Mutating an antibody Fv against a DUF305 protein

Our target is a DUF305 domain-containing protein from Alphaproteobacteria: MQNYRIDNLHPEISMKPALLAAFLLAPLPLLAQEADHSGHMMHGNESPATMAFMEANMKMHGAMEIEYTGDADIDFVRGMIAHHQGAIDMARVVLEHGDDPEVKKLAEEIIAAQESEIRWMTEWLEKNGG

We start from this Fv, its heavy chain (HC) and light chain (LC) each numbered sequentially: VH: EVQLVQSGAEVKKPGSSVKVSCKASGYTFRYYYISWVRQAPGQGLEWMGEISGISGTPYYAQKFQGRVTITADESTSTAYMELSSLRSEDTAVYYCARSDLTDYGPVYWGQGTLVTVSS VL: NFMLTQPHSVSESPGKTVTISCTRSSGSIIWNFDQWYQQRPGSAPTTVIYRNSNRPSGVPDRFSGSIDSSSNSASLTISGLKTEDEADYYCQSYNYIFRRAVFGGGTKLTVL

The predicted pose of the binder on its target:
Amino acid sequence: MQNYRIDNLHPEISMKPALLAAFLLAPLPLLAQEADHSGHMMHGNESPATMAFMEANMKMHGAMEIEYTGDADIDFVRGMIAHHQGAIDMARVVLEHGDDPEVKKLAEEIIAAQESEIRWMTEWLEKNGG
Amino acid sequence: EVQLVQSGAEVKKPGSSVKVSCKASGYTFRYYYISWVRQAPGQGLEWMGEISGISGTPYYAQKFQGRVTITADESTSTAYMELSSLRSEDTAVYYCARSDLTDYGPVYWGQGTLVTVSS
Amino acid sequence: NFMLTQPHSVSESPGKTVTISCTRSSGSIIWNFDQWYQQRPGSAPTTVIYRNSNRPSGVPDRFSGSIDSSSNSASLTISGLKTEDEADYYCQSYNYIFRRAVFGGGTKLTVL
């Protein structure tokens, strides 16, 4: 069942004896679903880093729901600001919670480049009625 | 422990400039935003701008564009706010504040710096 | 580009519950994080709610934050009111397009 040369291990399945079978009976109180008081966090990994990534992604999703004007330049710039802010937020999660110095260096480079682009885009919107 | 310690009170004449400092400790300075918020006597909180510790990129409230300069010095873990062409309406307490990990709003506040603009 | 509107003042008796509203004039409240600050006279603000509903360490659980999409508003609710809760309360939200924060005008809470 579980096999999965998946070199990875896991899914889902299921599919095991008595206790696991009870787990499959939704709407059972579940091992996986019981811990959601913090905004619907997923149970796959509840580390502080995972929670922070999920929060950053939720915020980016909302910010990218812009009202399109029909002007492709304005709509592109507004959407790209939101997209860049999400990337910066995720990079900051890695700076706080990560351990690999090469990944943290990449995160710093992402932040610096994208903040420069956000400033340009914000100034462009102010000049062009966006 | 996160601490933000601001420079002392200042008395300034109209037309001059003021530069307030905010020395941070207890965290990795470059990873967070520092924002500046002011409060005139009897008035509410007014956001002035913020700066990224990594890029040094400032962002300003539209009202202060052209008069405010926000900078940061990672080597001393210190942020600065300079406001030029002072008028009596700029009399206020000026606060610095540090953000949370994934948002930009103030979470840790400095003690405030009173700037009085009078002749 | 948006404003946050709070009532100028609210009052309520000790032991009761008060809710302070913060209405956002444009852009949806549900896709932004809102913060709440308490300020006692002569003191710097302190954070009582961040990211809509989280309490910093040391803030009692009788302080709670929420958002409501139908009214496009955030709310700070204080239950079991105590006299030390008498303060000014400010909400804050963000304009991600221009990277700018906006504060509400503040609400003076009186505990009678």

Nothing here is measured at the bench, and the structures and effects on binding are all computed predictions.

We begin with HC Y33->V in CDR-H1 and LC W31->S in CDR-L1, and the modelled interaction gets much stronger. The tyrosine lies against target R92 and hydrogen-bonds to E115, whereas valine only grazes R92. The tryptophan covers target G62 and E65, while serine sits against A63. The pose shifts, CDR-H2 gives up some packing, and HC Y104 gains contact with target Q85 and R92. Shedding bulk may let the antibody settle better, though we cannot credit either mutation alone. Both go into the running best.

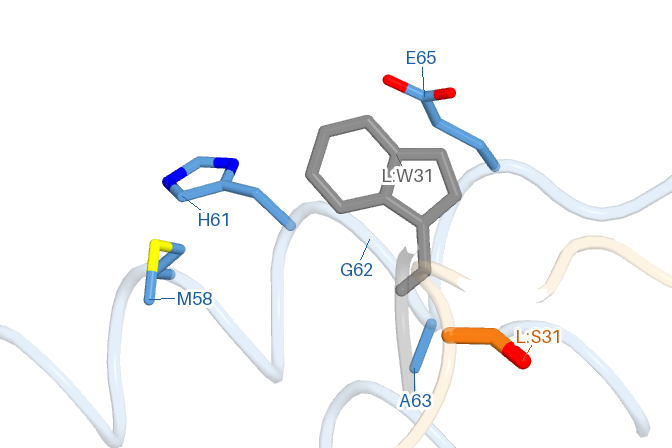
LC W31->S near target G62, A63 and E65, with the old side chain gray, the new one orange and target residues blue. The close-ups each come from a single predicted structure, whose polar contacts are dashed; the text follows the consensus of the predictions, so the two can differ.

Next come HC Y31->R in CDR-H1 and HC L101->A in CDR-H3. Predicted affinity is far lower. Arginine keeps the tyrosine's contact with target L95 but brings its positive charge close to K104. Alanine still reaches target R92 and E96, without the leucine's contact with V93. Charge repulsion is a plausible cause, although the pair does not isolate it.

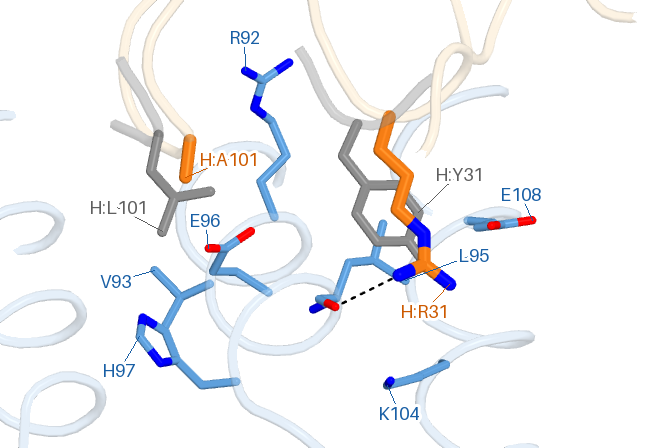
HC Y31->R and HC L101->A beside target R92, L95, E96 and K104.

Restoring tyrosine with HC V33->Y, alongside HC P58->Q in CDR-H2, is predicted to be damaging. The ring regains target R92 and E115, and glutamine preserves the proline's backbone hydrogen bond to target R119. However, HC Y104 trades its packing against target R92 for D89, and HC D103 loses its salt bridge to target K59. The large ring may make its contacts at its neighbours' expense.

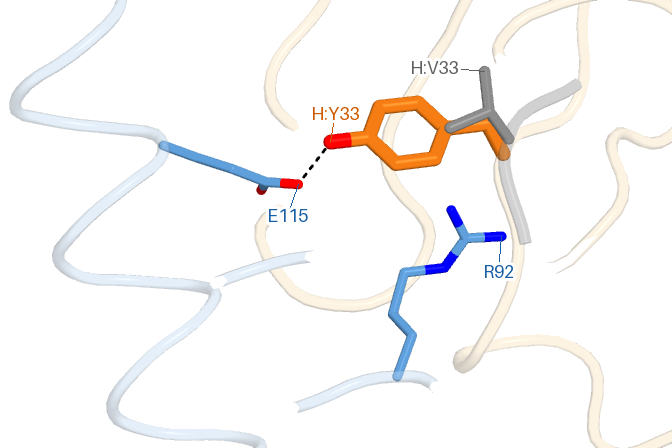
HC V33->Y with target R92 and E115.

In CDR-L3 we try LC F98->K with LC R99->T, and the modelled interaction weakens. Phenylalanine rests on target L125 and E126, but lysine only brushes E126. Threonine keeps neither the arginine's hydrogen bond to target Q85 nor its packing against I118, and the pose moves. This loop probably needs side chains that can lie along the helices.

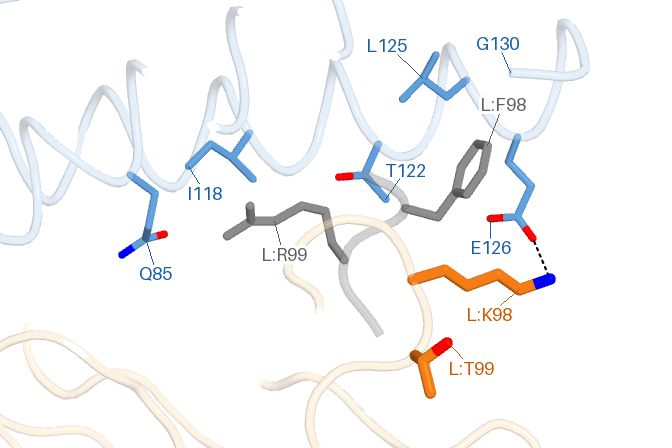
LC F98->K and LC R99->T near target Q85, I118, L125 and E126.

With HC Y32->N in CDR-H1 and HC L101->T, predicted affinity falls sharply. Asparagine lacks the tyrosine's hydrogen bond to target E96, and threonine keeps target R92 while letting go of V93 and E96. In the shifted pose, HC Y104 also loses its packing against target R92 and its hydrogen bond to E115, so the cost may extend beyond the mutated positions.

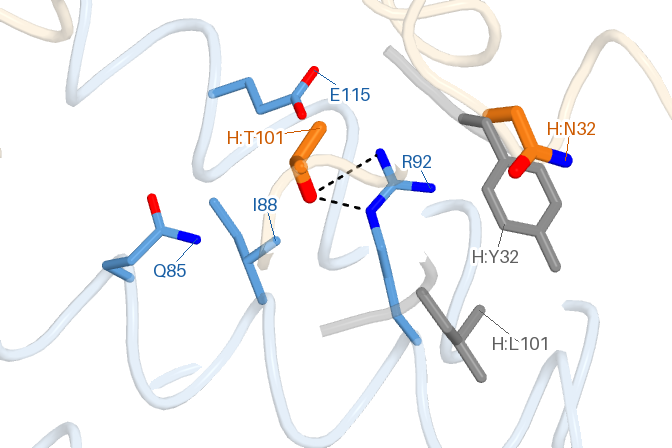
HC Y32->N and HC L101->T near target Q85, R92 and E115, with the old binder superimposed on the new pose.

Now HC V33->Y is paired with HC T102->K in CDR-H3, a combination predicted to be severely damaging. Tyrosine again engages target R92 and E115. Lysine retains the backbone hydrogen bond to target K59 and adds packing against A52 and V93. Nearby, though, HC D103 loses its salt bridge and HC D100 approaches the like-charged target E96. These disturbances may outweigh the added contacts.

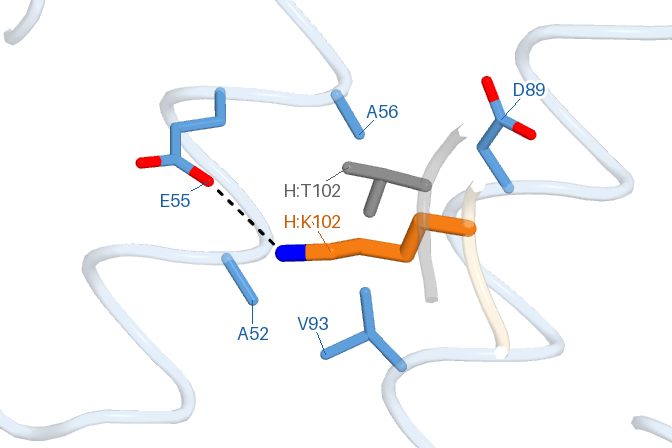
HC T102->K among target A52, A56, D89 and V93.

The next variant changes each light-chain loop, with LC F33->D, LC R51->K and LC I97->L. Its predicted affinity is lower. Lysine preserves the salt bridge to target E55, and leucine meets target R78, I81 and T122 just as isoleucine does. Aspartate, however, gives up the phenylalanine's packing across target E55 and K59, which makes it the likeliest cause.

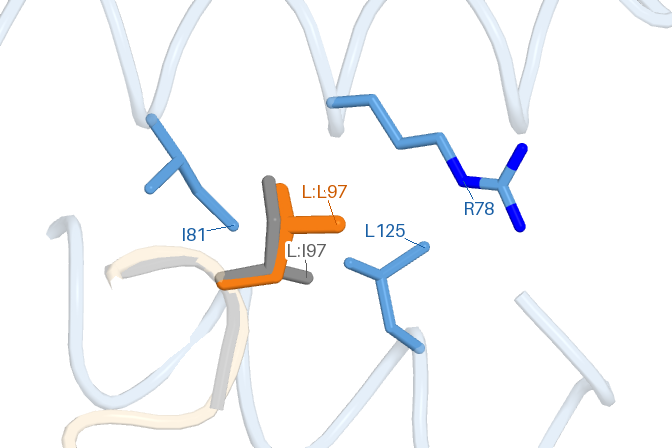
LC I97->L beside target R78, I81 and L125.

Back in CDR-H3, HC S99->T and HC D103->S weaken the modelled interaction. The original serine hydrogen-bonds to target R92 and the aspartate pairs with target K59, while neither replacement makes lasting contact. HC Y104 also exchanges its hydrogen bond to target E115 for one to D89. Any of these polar losses could contribute.

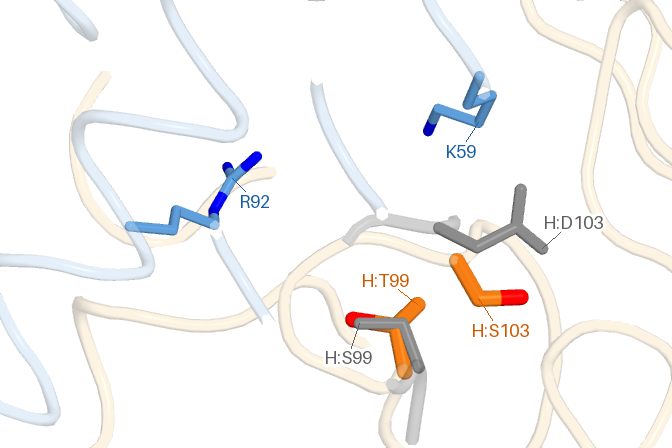
HC S99->T and HC D103->S with target K59 and R92.

What about HC Y31->K together with HC S99->E? Predicted affinity is much lower. In the running best, the tyrosine lies against target L95, and both positions hydrogen-bond to target R92, the tyrosine through its backbone. The variant cannot be placed reliably on the target, so there are no new contacts to explain the result.

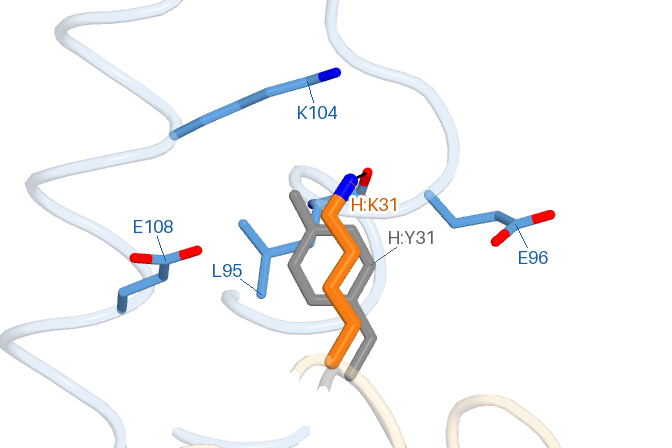
HC Y31->K with target L95, E96, K104 and E108.

Combining HC Y59->F in CDR-H2, LC I30->M in CDR-L1 and LC F98->V is predicted to be tolerated, with essentially no change. The new phenylalanine keeps target R119 and adds T122. Methionine loosens the contact with target G62, and valine leaves target L125 and E126. Meanwhile, HC S52 gains a hydrogen bond to target R92. Gains and losses seem to cancel, and the running best stays.

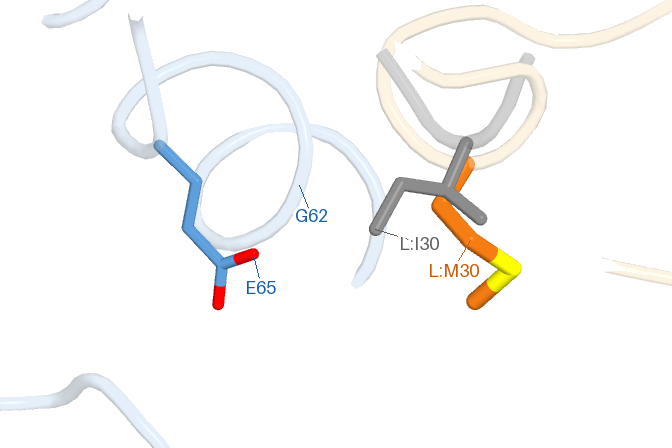
LC I30->M near target G62 and E65.

When we make HC D103->N and LC I30->N, the modelled interaction gets weaker. Neutralizing the aspartate removes its salt bridge to target K59. In the light chain, isoleucine's packing against target G62 gives way to glancing contact with K59, G62 and A63. The lost charge, the lost hydrophobic surface or both may be responsible.

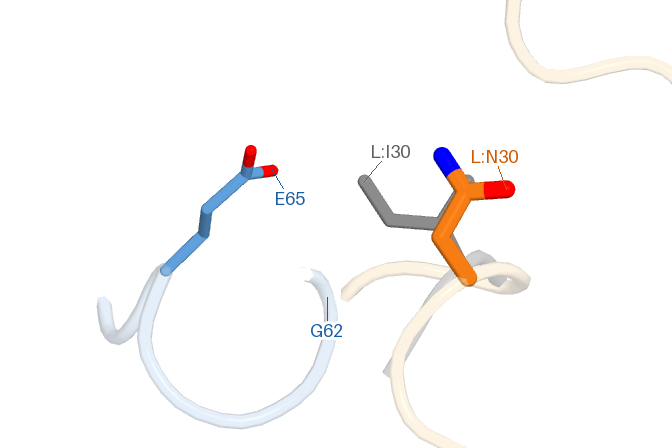
LC I30->N beside target G62 and E65.

We turn to HC T57->I in CDR-H2, HC L101->A and LC F98->Y, which together are predicted to be advantageous. Where threonine meets only target R119, isoleucine spreads across E115, S116 and R119. Tyrosine gives up target L125, keeps E126 and hydrogen-bonds to the backbone of G130. Alanine retains only target R92. Elsewhere, HC S52 bonds to target R92 and LC N54 to target E55, while the HC D103 salt bridge disappears. The gains apparently outweigh the losses, so neither that bridge nor the leucine looks indispensable. All three mutations join the running best.

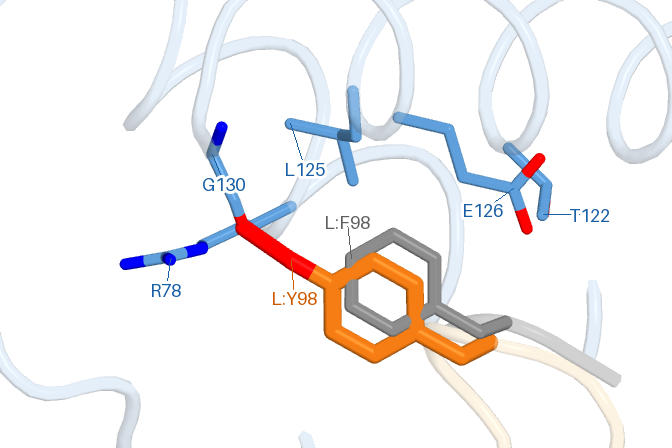
LC F98->Y near target L125, E126 and G130.

On this background, HC T102->V and HC Y104->F in CDR-H3 lower predicted affinity. Valine keeps the threonine's contacts with target K59 and D89 and adds A56. Phenylalanine stays against target Q85 but loses the tyrosine's hydrogen bonds to R92 and E115, and the pose shifts. The missing tyrosine hydroxyl is the more likely explanation.

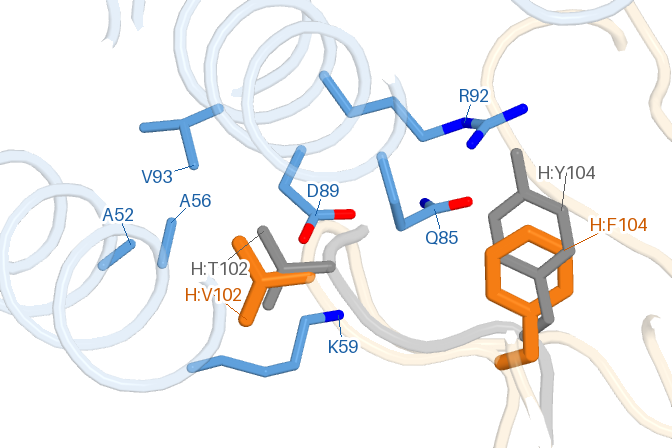
HC T102->V and HC Y104->F among target A56, K59, Q85, D89 and R92.

A variant carrying HC Y31->W, HC V33->Q and, in CDR-L2, LC N54->H leaves predicted affinity about the same. Tryptophan keeps the tyrosine's contacts with target R92 and L95 and hydrogen-bonds to E108. Glutamine, like valine, hardly reaches the target, and histidine preserves the hydrogen bond to target E55. Each seems to fill much the same role as its predecessor, and none is carried forward.

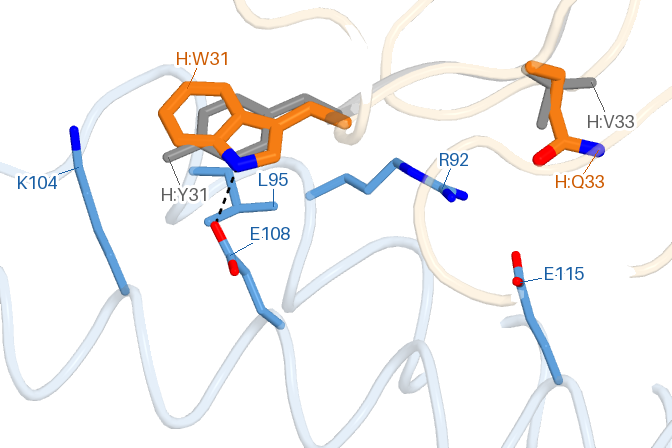
HC Y31->W and HC V33->Q near target R92, L95, E108 and E115.

Here the reversions HC A101->L and LC S31->W accompany HC T102->S, and the modelled interaction becomes far weaker. Leucine adds target E96, while the new serine keeps the backbone bond to target K59 but loses D89. Tryptophan extends from target A63 onto G62, which LC I30 no longer contacts. Crowding in CDR-L1 would fit our first variant, although the CDR-H3 mutations may share the blame.

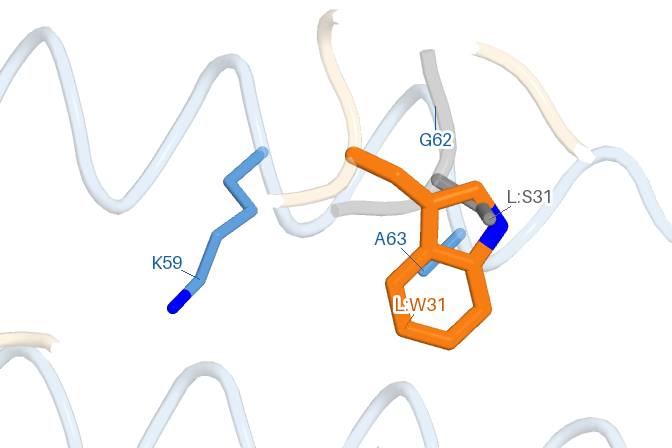
LC S31->W beside target K59, G62 and A63.

The pair HC Y59->W and LC R99->V is predicted to be damaging. Tryptophan broadens the tyrosine's contact with target R119 to include I118 and T122. Valine only skims those last two residues and lacks the arginine's hydrogen bond to target Q85. As with threonine earlier, a short side chain seems unable to replace LC R99.

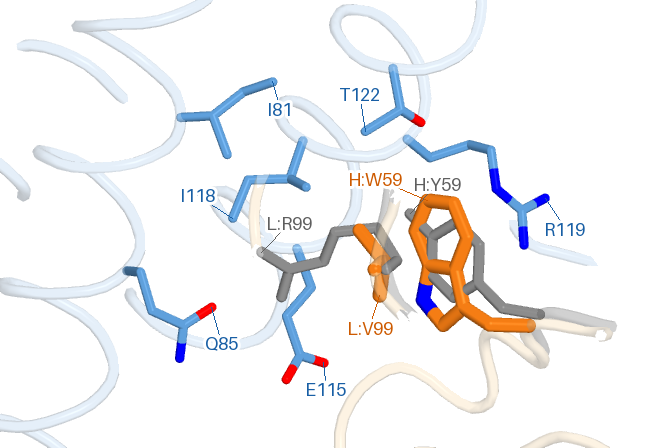
HC Y59->W and LC R99->V with target Q85, I118, R119 and T122.

With HC T102->F, LC S31->F and LC R55->K in CDR-L2, predicted affinity drops. The heavy-chain phenylalanine adds packing against target A52, A56 and V93 but forfeits the backbone bond to K59. The light-chain ring meets target G62 instead of A63, and LC position 55 makes no stable contact either way. The pose shifts, and HC S52, HC A101 and HC Y104 all lose interactions with target R92, suggesting that the added bulk unseats them.

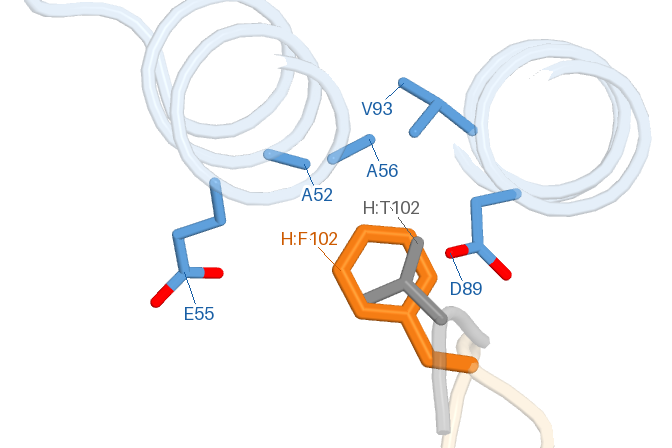
HC T102->F among target A52, A56, D89 and V93.

The best design overall carries HC Y33->V, HC T57->I, HC L101->A, LC W31->S and LC F98->Y. Its interface is confidently modelled, and its predicted affinity is far higher than at the start. Here is its sequence: VH: EVQLVQSGAEVKKPGSSVKVSCKASGYTFRYYVISWVRQAPGQGLEWMGEISGISGIPYYAQKFQGRVTITADESTSTAYMELSSLRSEDTAVYYCARSDATDYGPVYWGQGTLVTVSS VL: NFMLTQPHSVSESPGKTVTISCTRSSGSIISNFDQWYQQRPGSAPTTVIYRNSNRPSGVPDRFSGSIDSSSNSASLTISGLKTEDEADYYCQSYNYIYRRAVFGGGTKLTVL

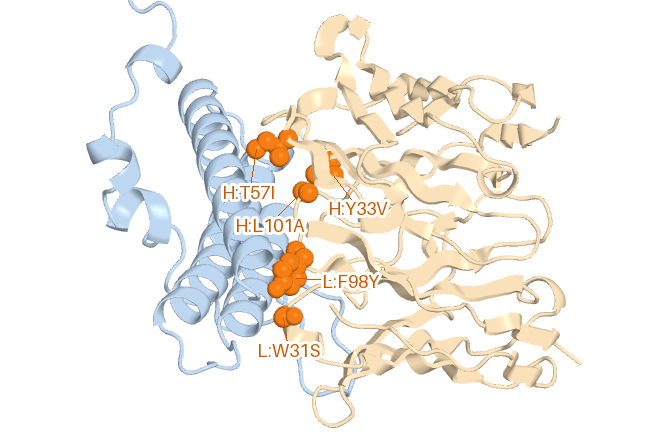
The whole final complex, with the target pale blue, the binder pale orange and side chains that differ from the start as orange spheres.

So what does this target want? Because the mutations come in groups, preferences at single positions remain inferences. At the centre, the predictions favor a tyrosine at HC 104, bonding to target R92 and E115, supported by HC S52 and by a threonine at HC 102 that meets target K59 and D89. They favor an aromatic residue at HC 31 against target L95, and hydrophobic isoleucine at HC 57 along target E115 to R119. In the light chain, they favor phenylalanine at LC 33 across target E55 and K59, tyrosine at LC 98 reaching target E126 and G130, and a long arginine at LC 99 spanning target Q85, I118 and T122.

Elsewhere, the predictions favor modest side chains, with serine at LC 31, valine or glutamine at HC 33, and alanine sufficient at HC 101. They argue against positive charge at HC 31, near target K104, and against shortening LC R99 or removing the hydroxyl of HC Y104. They also disfavor large rings at HC 33, HC 102 and LC 31, where extra local contact tends to come with losses elsewhere in the interface.